# Side-chain swaps in an antibody Fv against a DUF4258 protein

The target was a DUF4258 domain-containing protein from Gammaproteobacteria.

Target sequence: MYSRHAQQRMQQRGISSQAVEWLLDFGHADYHRGREIFFWSRKSLARLAQQTSISHQQCQRLRRHYLVLDDGEIVTVGHRTTHFKRDRH

The binder was an antibody Fv, made of a heavy-chain variable domain (VH) and a light-chain one (VL).

Starting design: VH: EVQLLESGGGLVQPGGSLRLSCAASGISFSDGYRMYWVRQAPGKGLEWIGSISSRPDGKTYYADSAKGRFTISRDNSKNTLYLQMNSLRAEDTAVYYCARLGPKYGFYIGLWGQGTLVTVSS VL: DIQMTQSPSSLSASVGDRVTITCQASESVLLRFLAWYQQKPGKAPKLLIYRAYNLESGVPSRFSGSGSGTDFTLTISSLQPEDFATYYCQQYLYSDDNWLTFGGGTKVEIK

Predicted complex (target, then binder):
């Protein structure tokens, strides 16, 4: 189940359950002290495109999505303003 | 090698008390892992008993079968998880497993101890 | 509480058979946070599949998972002698008081 905060952010930002599921299945994860940040890298988006029939437009909408897991709960879902460190390689 | 080792099981009479320990090696509880207690009665399935949060507040959660009788605690300095069991009943007879969320993708139980047997009998 | 019902409770099959085990939740398991475990007699459970579809490292490719919502399936495409075990599903998404439950188990016996 999403946290109340995560549910509100998904509604406010138009992030679908499908987009969240794709991040969890294909996204790149960065782990630190009980928190995991899932986000799209070039490689992980390529894997998604190989496994699904998403359009280029859908891919562009997804590329900035991220989510944060903490203690087994989705606590944040949103759009990043810059690339995460792993994405820059 | 990462390992969880339970201890403290044994024979106890109904109404009695017992404290189980789970010693971790190869990992540090200070790294923020949610820990679980799961039990299995002889010939029966797995039952989640409770968990302790990875967060500094150490919030605990219990199945209805354990609420009010069992207490989970953690001592990070000893790298040890505890299950205090009070007011024991015959239906509490089981192998008790200590378990941890997976080491990197935090939502599945990727590490189990070997279990310790608790027998509650007159 | 979310109740997890597994079917069948036991089955017998021959080496090489396709085996299908189902798990039904009383409420929707959002985001497919469902795991499958294998347990051999006298041993602790071993994780096979997480998030309904994802094979844990080192698990043979004959194991696969599918499903969403309330209905999930574990499939063994070609049963091997070492697959004699009991299999459990488990939901693990945190929510209030009922975020972690196991199915009743399915015992698989090799003919």
């Amino acid at each position: 189940m999403y946290s109340r905060h995560a549910q509100q952010r998904m509604q406010q930002r138009g992030i679908s359950s499908q987009a969240v599921e794709w991040l969890l299945d294909f996204g790149h994860a960065d782990y630190h002290r009980g928190r995991e940040i899932f986000f799209w890298s070039r490689k992980s988006l390529a894997r998604l495109a190989q496994q699904t029939s998403i359009s280029h437009q859908q891919c562009q909408r997804l590329r900035r999505h991220y989510l944060v897991l903490d203690d087994g709960e989705i606590v944040t879902v949103g759009h990043r303003t810059t690339h995460f460190k792993r994405d820059r390689h | 090698e990462v390992q969880l080792l339970e201890s403290g099981g044994g024979l106890v009479q109904p109404g009695g008390s017992l404290r189980l320990s789970c010693a971790a090696s190869g990992i540090s509880f200070s790294d923020g892992y949610r820990m679980y207690w799961v039990r299995q009665a002889p010939g029966k399935g797995l039952e989640w008993i409770g968990s302790i949060s990875s967060r500094p507040d150490g919030k605990t959660y219990y199945a209805d079968s354990a609420k009010g009788r069992f207490t989970i605690s953690r001592d990070n300095s000893k790298n040890t998880l505890y299950l205090q069991m009070n007011s024991l009943r015959a239906e509490d007879t089981a192998v008790y497993y200590c378990a941890r969320l997976g080491p990197k993708y935090g939502f599945y139980i990727g590490l189990w101890g070997q279990g310790t047997l608790v027998t509650v009998s007159s | 509480d979310i109740q997890m019902t597994q079917s069948p409770s036991s089955l017998s099959a021959s080496v090489g058979d396709r085996v299908t085990i189902t798990c039904q939740a009383s409420e929707s398991v959002l985001l497919r946070f469902l795991a499958w475990y294998q347990q051999k007699p006298g041993k602790a459970p071993k994780l096979l599949i997480y998030r309904a579809y994802n094979l844990e490292s080192g698990v043979p490719s004959r194991f696969s998972g599918s499903g969403s919502g309330t209905d999930f399936t574990l499939t063994i495409s070609s049963l091997q002698p070492e697959d004699f075990a009991t299999y459990y599903c488990q939901q693990y998404l945190y929510s209030d008081d009922n975020w972690l439950t196991f199915g009743g188990g399915t015992k698989v016996e090799i003919k």

The site on the target took in the N-terminus, a helical stretch carrying V20, E21, L24 and D25, the region around E36, and two strands joined by a loop at D71 and G72. It thus mixed hydrophobic surface with acidic side chains.

All structures and binding outcomes here came from computational prediction, and none was measured in the laboratory. Binder residues are marked VH or VL and numbered sequentially along each chain, without an antibody numbering scheme. Each trial was made from, and compared with, the working design, meaning the best one up to that point.

## Trial 1: VL L30F

The swap VL L30F, in CDR-L1, was expected to enhance affinity and entered the working design. The leucine had rested against target M1, whereas the phenylalanine lay against target Y2 and I74. Elsewhere, VL Y92 gained a hydrogen bond to the backbone of target G72, and VH F107 reached target E73. The larger ring probably bridged the target's N-terminus and the neighbouring strand better than leucine could.

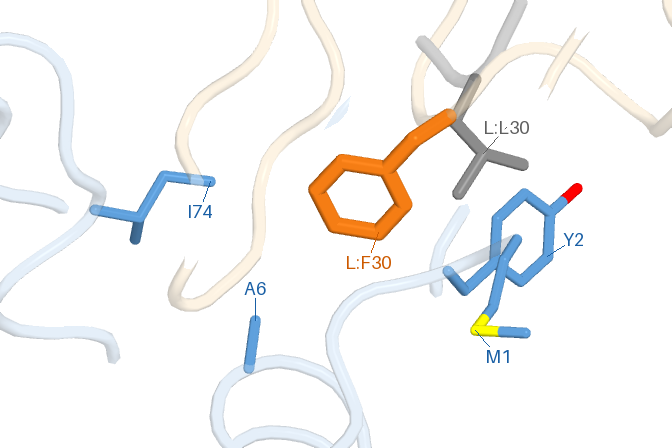
VL L30F, with the old side chain in gray, the new one in orange, and target M1, Y2, A6 and I74 in blue. In every panel, a dashed line is a polar contact in that particular model; only those that persist from model to model count as bonds in the text.

## Trial 2: VH G102D

With VH G102D in CDR-H3, the design ranked lower, and glycine was retained. Neither residue made a lasting contact with the target. However, packing was lost between VH R55 and target D71, VL L31 and target V20, and VL Y92 and target G72, although VH F107 gained target L24. Aspartate may have altered the loop's shape, or its charge may have suited the acidic site poorly.

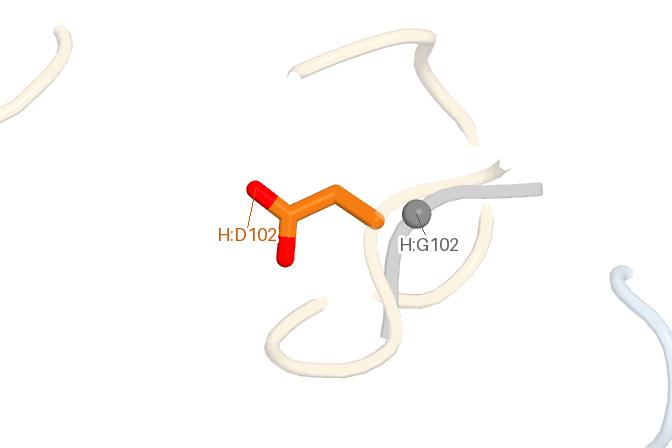
VH G102D, with no target residue near enough to be drawn.

## Trial 3: VL E27T

VL E27T, in CDR-L1, left the ranking essentially unchanged and was not adopted. Neither glutamate nor threonine engaged the target steadily. The hydrogen bond from VL Y92 to target G72 and the contact of VL Y94 with target S3 disappeared at no evident cost.

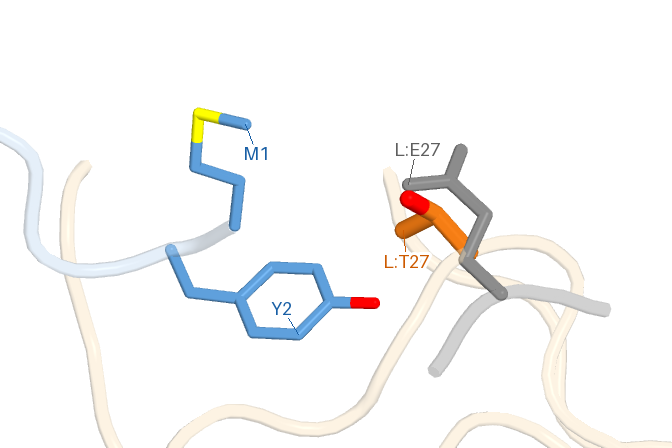
VL E27T, shown with target M1 and Y2.

## Trial 4: VH F107V, VH Y108F, VL L93G and VL Y94F

This trial combined VH F107V and Y108F in CDR-H3 with VL L93G and Y94F in CDR-L3. It ranked higher and became the working design.

VL Y94 had lain against target S3 and E73. Phenylalanine, which lacks the hydroxyl, kept these, extended over target L69, G72 and I74, and formed a main-chain hydrogen bond with S3. Meanwhile, VH F107 had covered target L69, G72, E73 and I74, and the smaller valine retained only G72. VH Y105 gained packing and a hydrogen bond at target L24, and the VH G106 backbone bonded to target E36. VL 93 remained marginal, and VH 108 had no stable contact in either form.

One ring appeared to take over the hydrophobic patch that another had vacated, though this trial alone could not divide the credit.

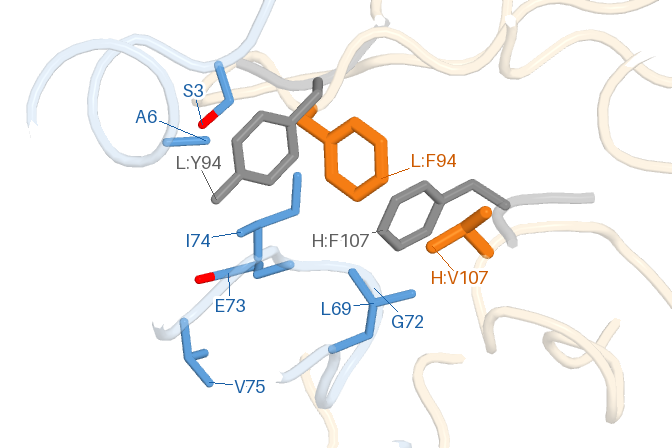
VL Y94F and VH F107V, with target S3, A6, L69, G72, E73, I74 and V75.

## Trial 5: VH D31K, VH G32I, VL F30Y and VL R51L

Together, VH D31K, VH G32I, VL F30Y and VL R51L were expected to reduce affinity sharply, and all were discarded. The variant could not be placed reliably on the target, so its contacts were unknown. Beforehand, VH D31 and G32 had only grazed the target, VL F30 had covered target S3, A6 and I74, and VL R51 had formed a salt bridge with target D25. Leucine cannot make that bridge, which was one plausible cause among several.

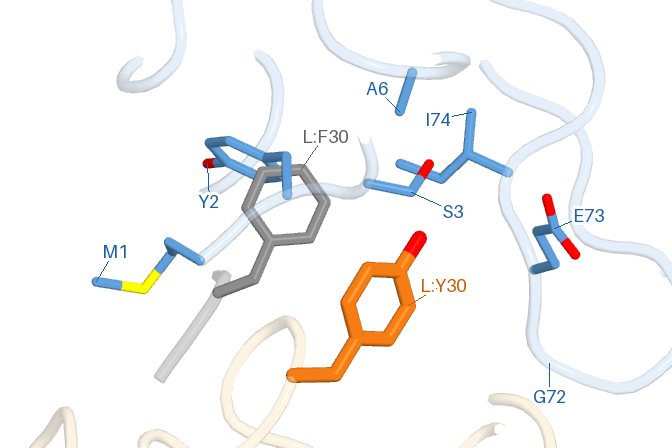
VL F30Y among target residues including Y2, S3, A6 and I74.

## Trial 6: VL F30W

The VL F30W design ranked about level with the working design, so phenylalanine stayed. Tryptophan kept target I74 and exchanged target S3 and A6 for Y2 and Q7. VH R55 gained a salt bridge to target E73, while VL F94 lost its main-chain bond with target S3. The position seemed to have room for a larger ring without profiting from it.

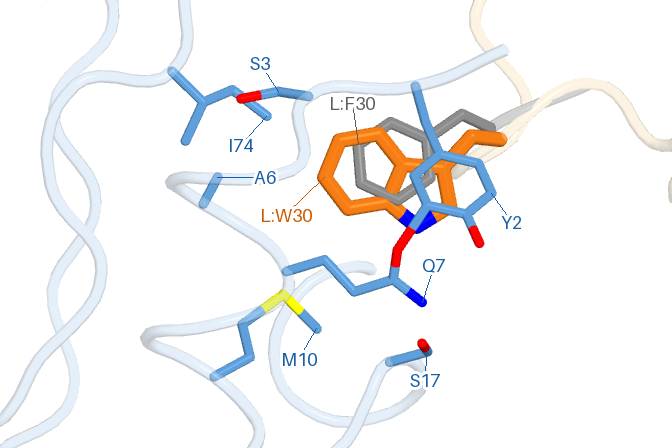
VL F30W beside target residues including Y2, S3, A6, Q7 and I74.

## Trial 7: VH D31E, VH Y33D, VH P103R and VL S95F

A lower ranking followed VH D31E, VH Y33D, VH P103R and VL S95F, and none was kept. All four original residues had touched the target only lightly. Of their replacements, only VH R103 made firmer contact, against target Y31, and VL L31 also gained target E21. These contacts did not explain the decline, although the new aspartate at VH 33 may have been repelled by nearby target D71.

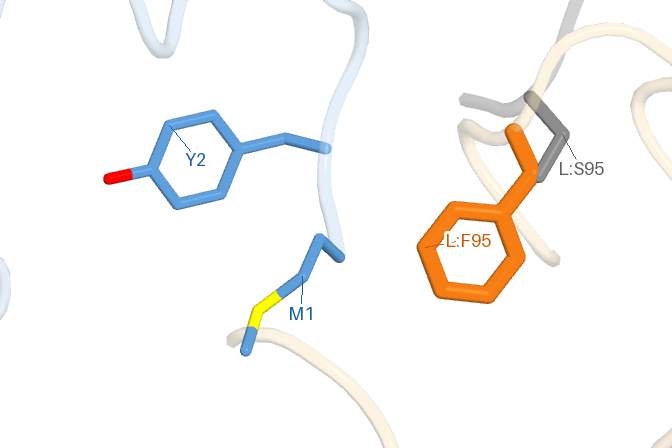
VL S95F, with target M1 and Y2.

## Trial 8: VH Y105R, VL L31A, VL R32K and VL G93R

The design carrying VH Y105R, VL L31A, VL R32K and VL G93R ranked far lower and was set aside. VH Y105 had lain across target L24, F38 and L69 and hydrogen-bonded to L24 and E36, but arginine merely brushed E36. Alanine at VL 31 gave up target V20 and L24. At VL 32, salt bridges to target E21 and D25 gave way to lysine's packing and hydrogen bonds to the target backbone, while VL R93 found no steady partner. The binder shifted on the target, plausibly because so much of its original hold around L24 was removed at once.

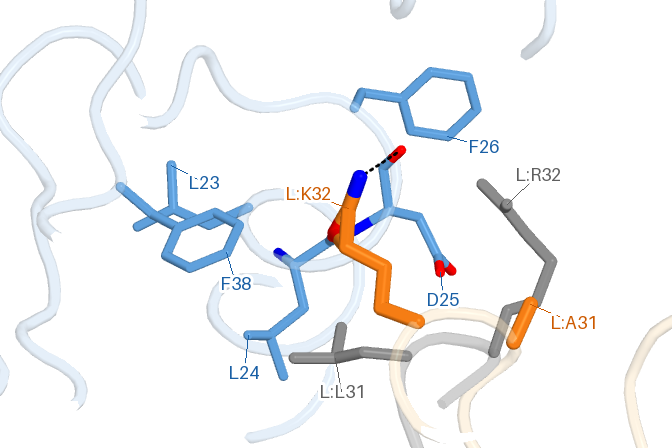
VL R32K and L31A near target L24, D25 and F38, with the old binder overlaid on the new pose.

## Trial 9: VH K104P

VH K104P, in CDR-H3, was expected to enhance affinity and was carried forward. Proline, like lysine, only skimmed target Y31 and E36. The gains lay nearby, where VH P103 settled against target Y31 and VH Y33 formed a hydrogen bond to target E36. Because proline restricts the backbone, it may have held the loop in a shape that positioned other residues better.

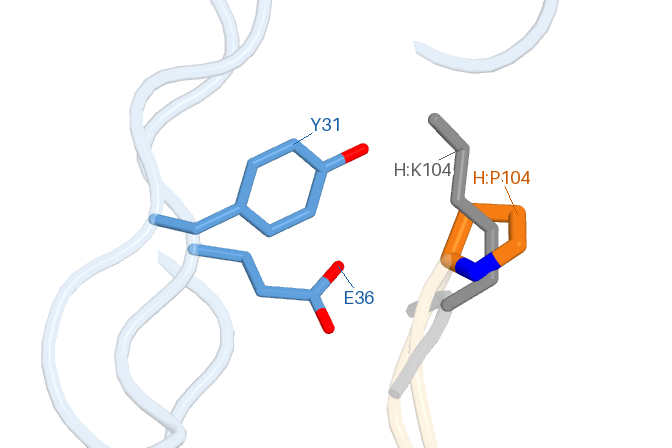
VH K104P, with target Y31 and E36.

## Trial 10: VL S28F, R32H, G93W and N98I

Combining VL S28F, R32H, G93W and N98I lowered the ranking, and the working design stood. VL F28 had no stable contact, but VL W93 met target M1 and Y2, and VL I98 met target E73. VL H32 hydrogen-bonded to target E21 in place of arginine's salt bridges to E21 and D25. Histidine is mostly uncharged at neutral pH, and the lost charge may have outweighed both the added packing and a new bridge from VL R51 to target E21.

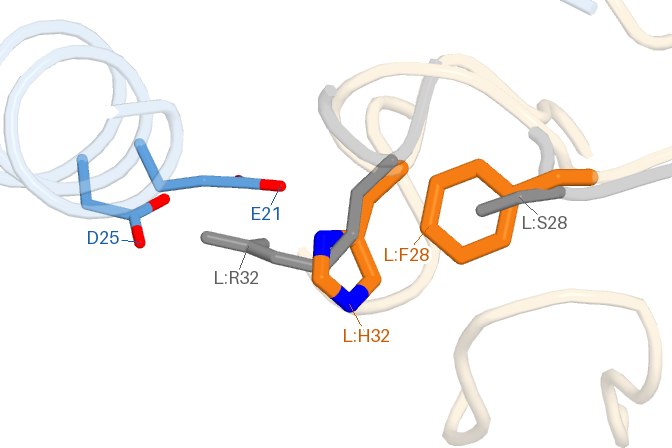
VL R32H and S28F, with target E21 and D25.

## Trial 11: VL F94Y

Restoring tyrosine through VL F94Y was expected to reduce affinity, so phenylalanine remained. The phenylalanine had covered target L69, G72, E73 and I74, whereas tyrosine lay against target Y2 and E73. Contacts of VL F30 and L31 also rearranged. Burying a hydroxyl without a hydrogen-bond partner is costly, which probably kept the ring off the hydrophobic patch. This reversal isolated one swap from trial 4 and supported its contribution.

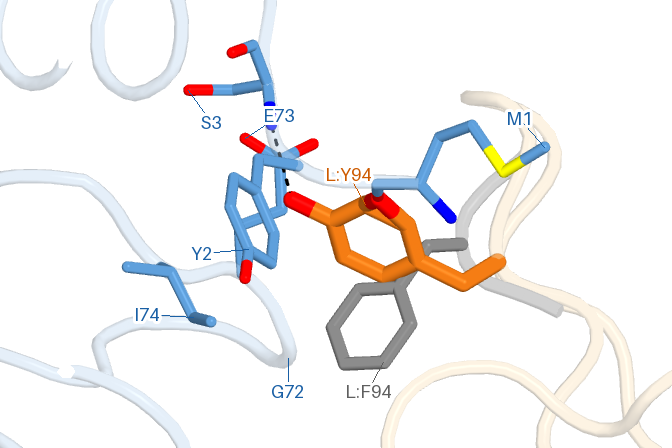
VL F94Y near target Y2, G72, E73 and I74, with the old binder superimposed on the new pose.

## Trial 12: VH D31W

VH D31W, in CDR-H1, made no appreciable difference to predicted affinity and was not kept. The aspartate's main chain had hydrogen-bonded to that of target G34, while tryptophan leaned on target R33 instead. The two interactions may have been of similar worth.

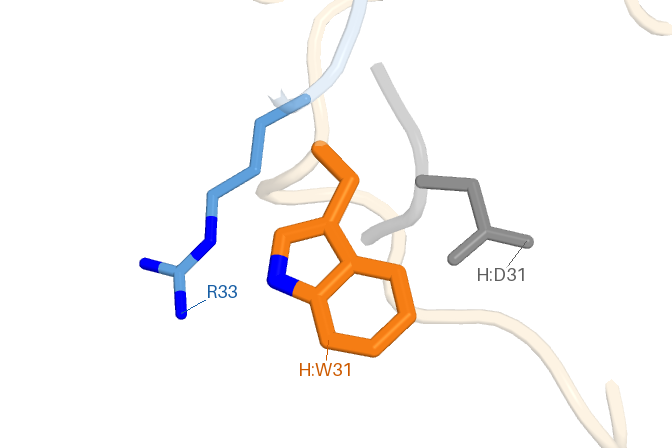
VH D31W beside target R33.

## Trial 13: VH S54T, VH V107L, VL L31I and VL S95N

With VH S54T, VH V107L, VL L31I and VL S95N, the design ranked far lower and was dropped. VH 54 lost its hydrogen bonds to target D71, and VL 31 moved from target V20 and L24 to D25. VH 107 and VL 95, previously seated against target G72 and Y2 respectively, kept only glancing contacts. The binder shifted, and VH Y33 and Y105 also lost hydrogen bonds. Threonine and isoleucine both branch next to the backbone, so these chemically mild swaps may have fitted poorly, though neither was tested alone.

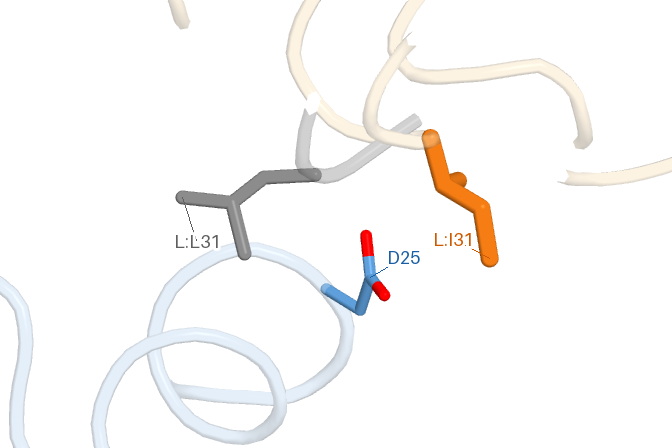
VL L31I near target D25, with the old binder overlaid on the new pose.

## Trial 14: VH P104I, VL R32Y, VL F94L and VL D97F

The set VH P104I, VL R32Y, VL F94L and VL D97F was expected to reduce affinity greatly and was rejected. No dependable bound arrangement emerged. VL D97 had made no steady contact, but the other swaps removed the proline at VH 104, the charge paired with target E21 and D25, and the ring over target L69 and I74. Any of these losses could have contributed.

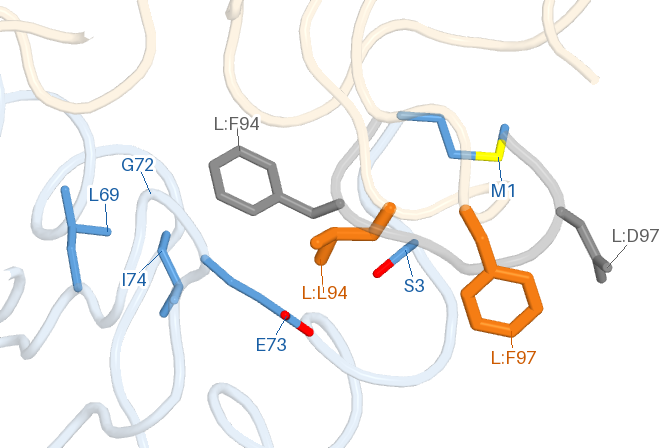
VL F94L and D97F, with target M1, S3, L69, G72, E73 and I74.

## Trial 15: VH P104A

VH P104A ranked lower, and proline was retained. Alanine, too, had only slight contact with the target, but the hydrogen bonds from VH Y33 to target E36 and from VH D31 to target G34 vanished. Since both lysine and alanine ranked below proline, backbone restraint seemed a likelier explanation for trial 9 than the removal of lysine alone.

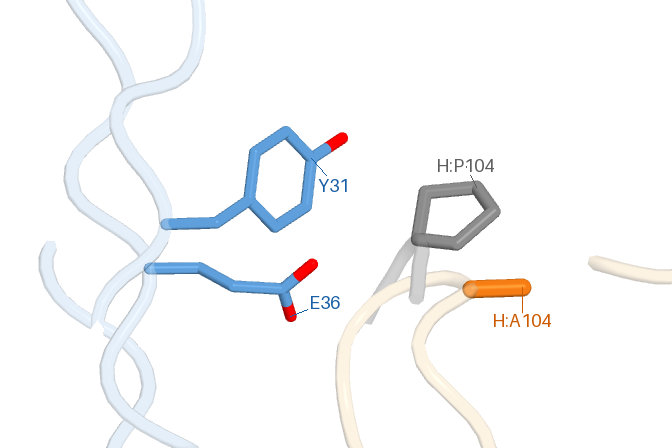
VH P104A, with target Y31 and E36.

## Trial 16: VH G32S, VL Y92G, VL G93Y and VL F94M

VH G32S together with VL Y92G, G93Y and F94M ranked far lower, leaving the working design unchanged. Glycine at VL 92 lost the packing and hydrogen bond at target G72, and methionine at VL 94 left target L69 and I74. VL L31 also lost target L24, and VH Y33 its bond to target E36. New contacts, including VH S32 with target R33 and VL Y93 with target S3, E73 and I74, did not compensate. A ring at VL 93 was apparently no substitute for those on either side.

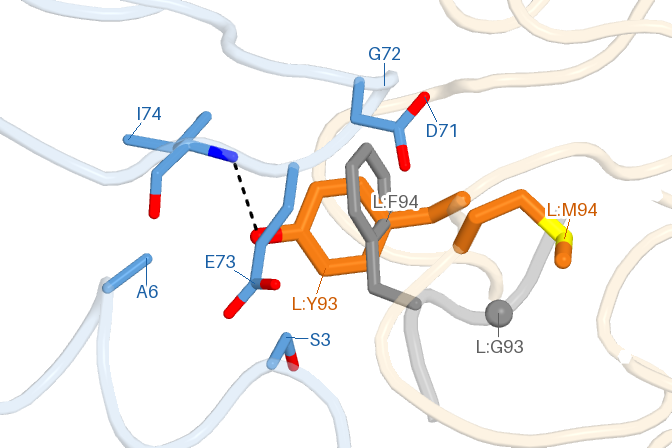
VL F94M and G93Y near target S3, D71, G72, E73 and I74, with the old binder superimposed on the new pose.

## Trial 17: VH S30N

The ranking held roughly steady with VH S30N, which was not adopted. Serine at this CDR-H1 position had no lasting contact, and asparagine only grazed target R33, consistent with a place at the rim of the interface.

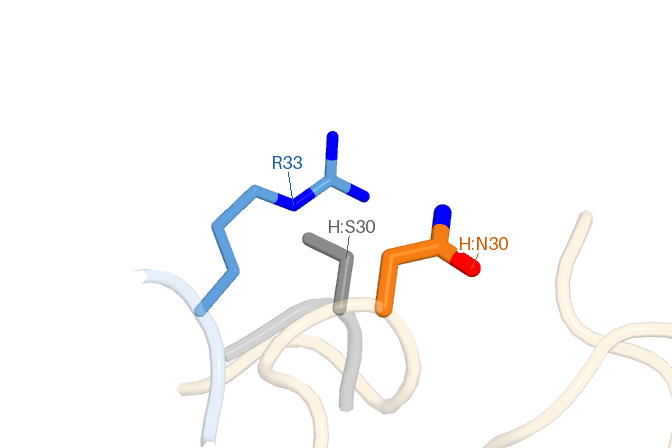
VH S30N beside target R33.

## The final design

The best design was the one formed in trial 9, carrying VH K104P, F107V and Y108F with VL L30F, L93G and Y94F. It ranked far higher than the starting design, and its interface was predicted with moderate confidence.

Final design: VH: EVQLLESGGGLVQPGGSLRLSCAASGISFSDGYRMYWVRQAPGKGLEWIGSISSRPDGKTYYADSAKGRFTISRDNSKNTLYLQMNSLRAEDTAVYYCARLGPPYGVFIGLWGQGTLVTVSS VL: DIQMTQSPSSLSASVGDRVTITCQASESVFLRFLAWYQQKPGKAPKLLIYRAYNLESGVPSRFSGSGSGTDFTLTISSLQPEDFATYYCQQYGFSDDNWLTFGGGTKVEIK

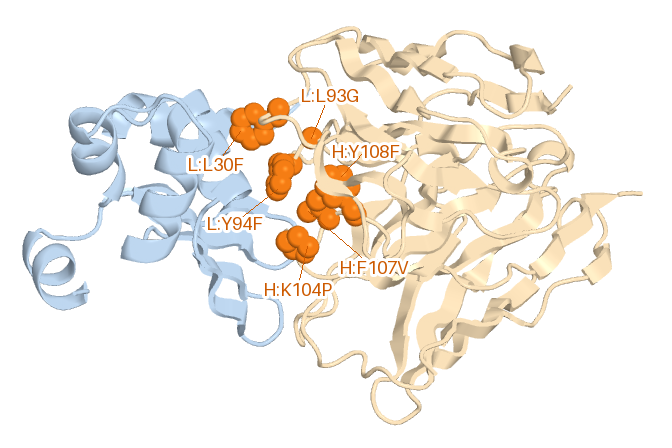
The whole final complex, with the target in pale blue, the binder in pale orange, and side chains that differ from the start as orange spheres.

## What this target wants from a binder

The predictions favored aromatic cover for the surface around target L69, G72 and I74. Phenylalanine outranked tyrosine at VL 94 and leucine at VL 30, where tryptophan served about equally well. VL Y92 bonded to the backbone of target G72, and the small VH V107 and VL G93 accompanied these rings, although their separate worth was untested. Around target L24, the favored design used tyrosine at VH 105, leucine at VL 31 and phenylalanine at VL 33.

The target's acidic groups were met by arginines and hydrogen-bond donors. VL R32 paired with target E21 and D25, and VL R51 with D25, while VH R34, S53, S54 and R55 surrounded target D71. Proline was preferred at VH 104, probably for the shape it gave CDR-H3.

The predictions disfavored aspartate at VH 102, a ring hydroxyl at VL 94 and the loss of proline at VH 104. Every combination that disturbed VL L31, R32, R51 or Y92, or VH S54 or Y105, also ranked lower, though the blame could not be assigned to single swaps. The individual swaps at VL 27, VH 30 and VH 31 changed little, and new contacts did not rescue designs that gave up the central packing or the salt bridges.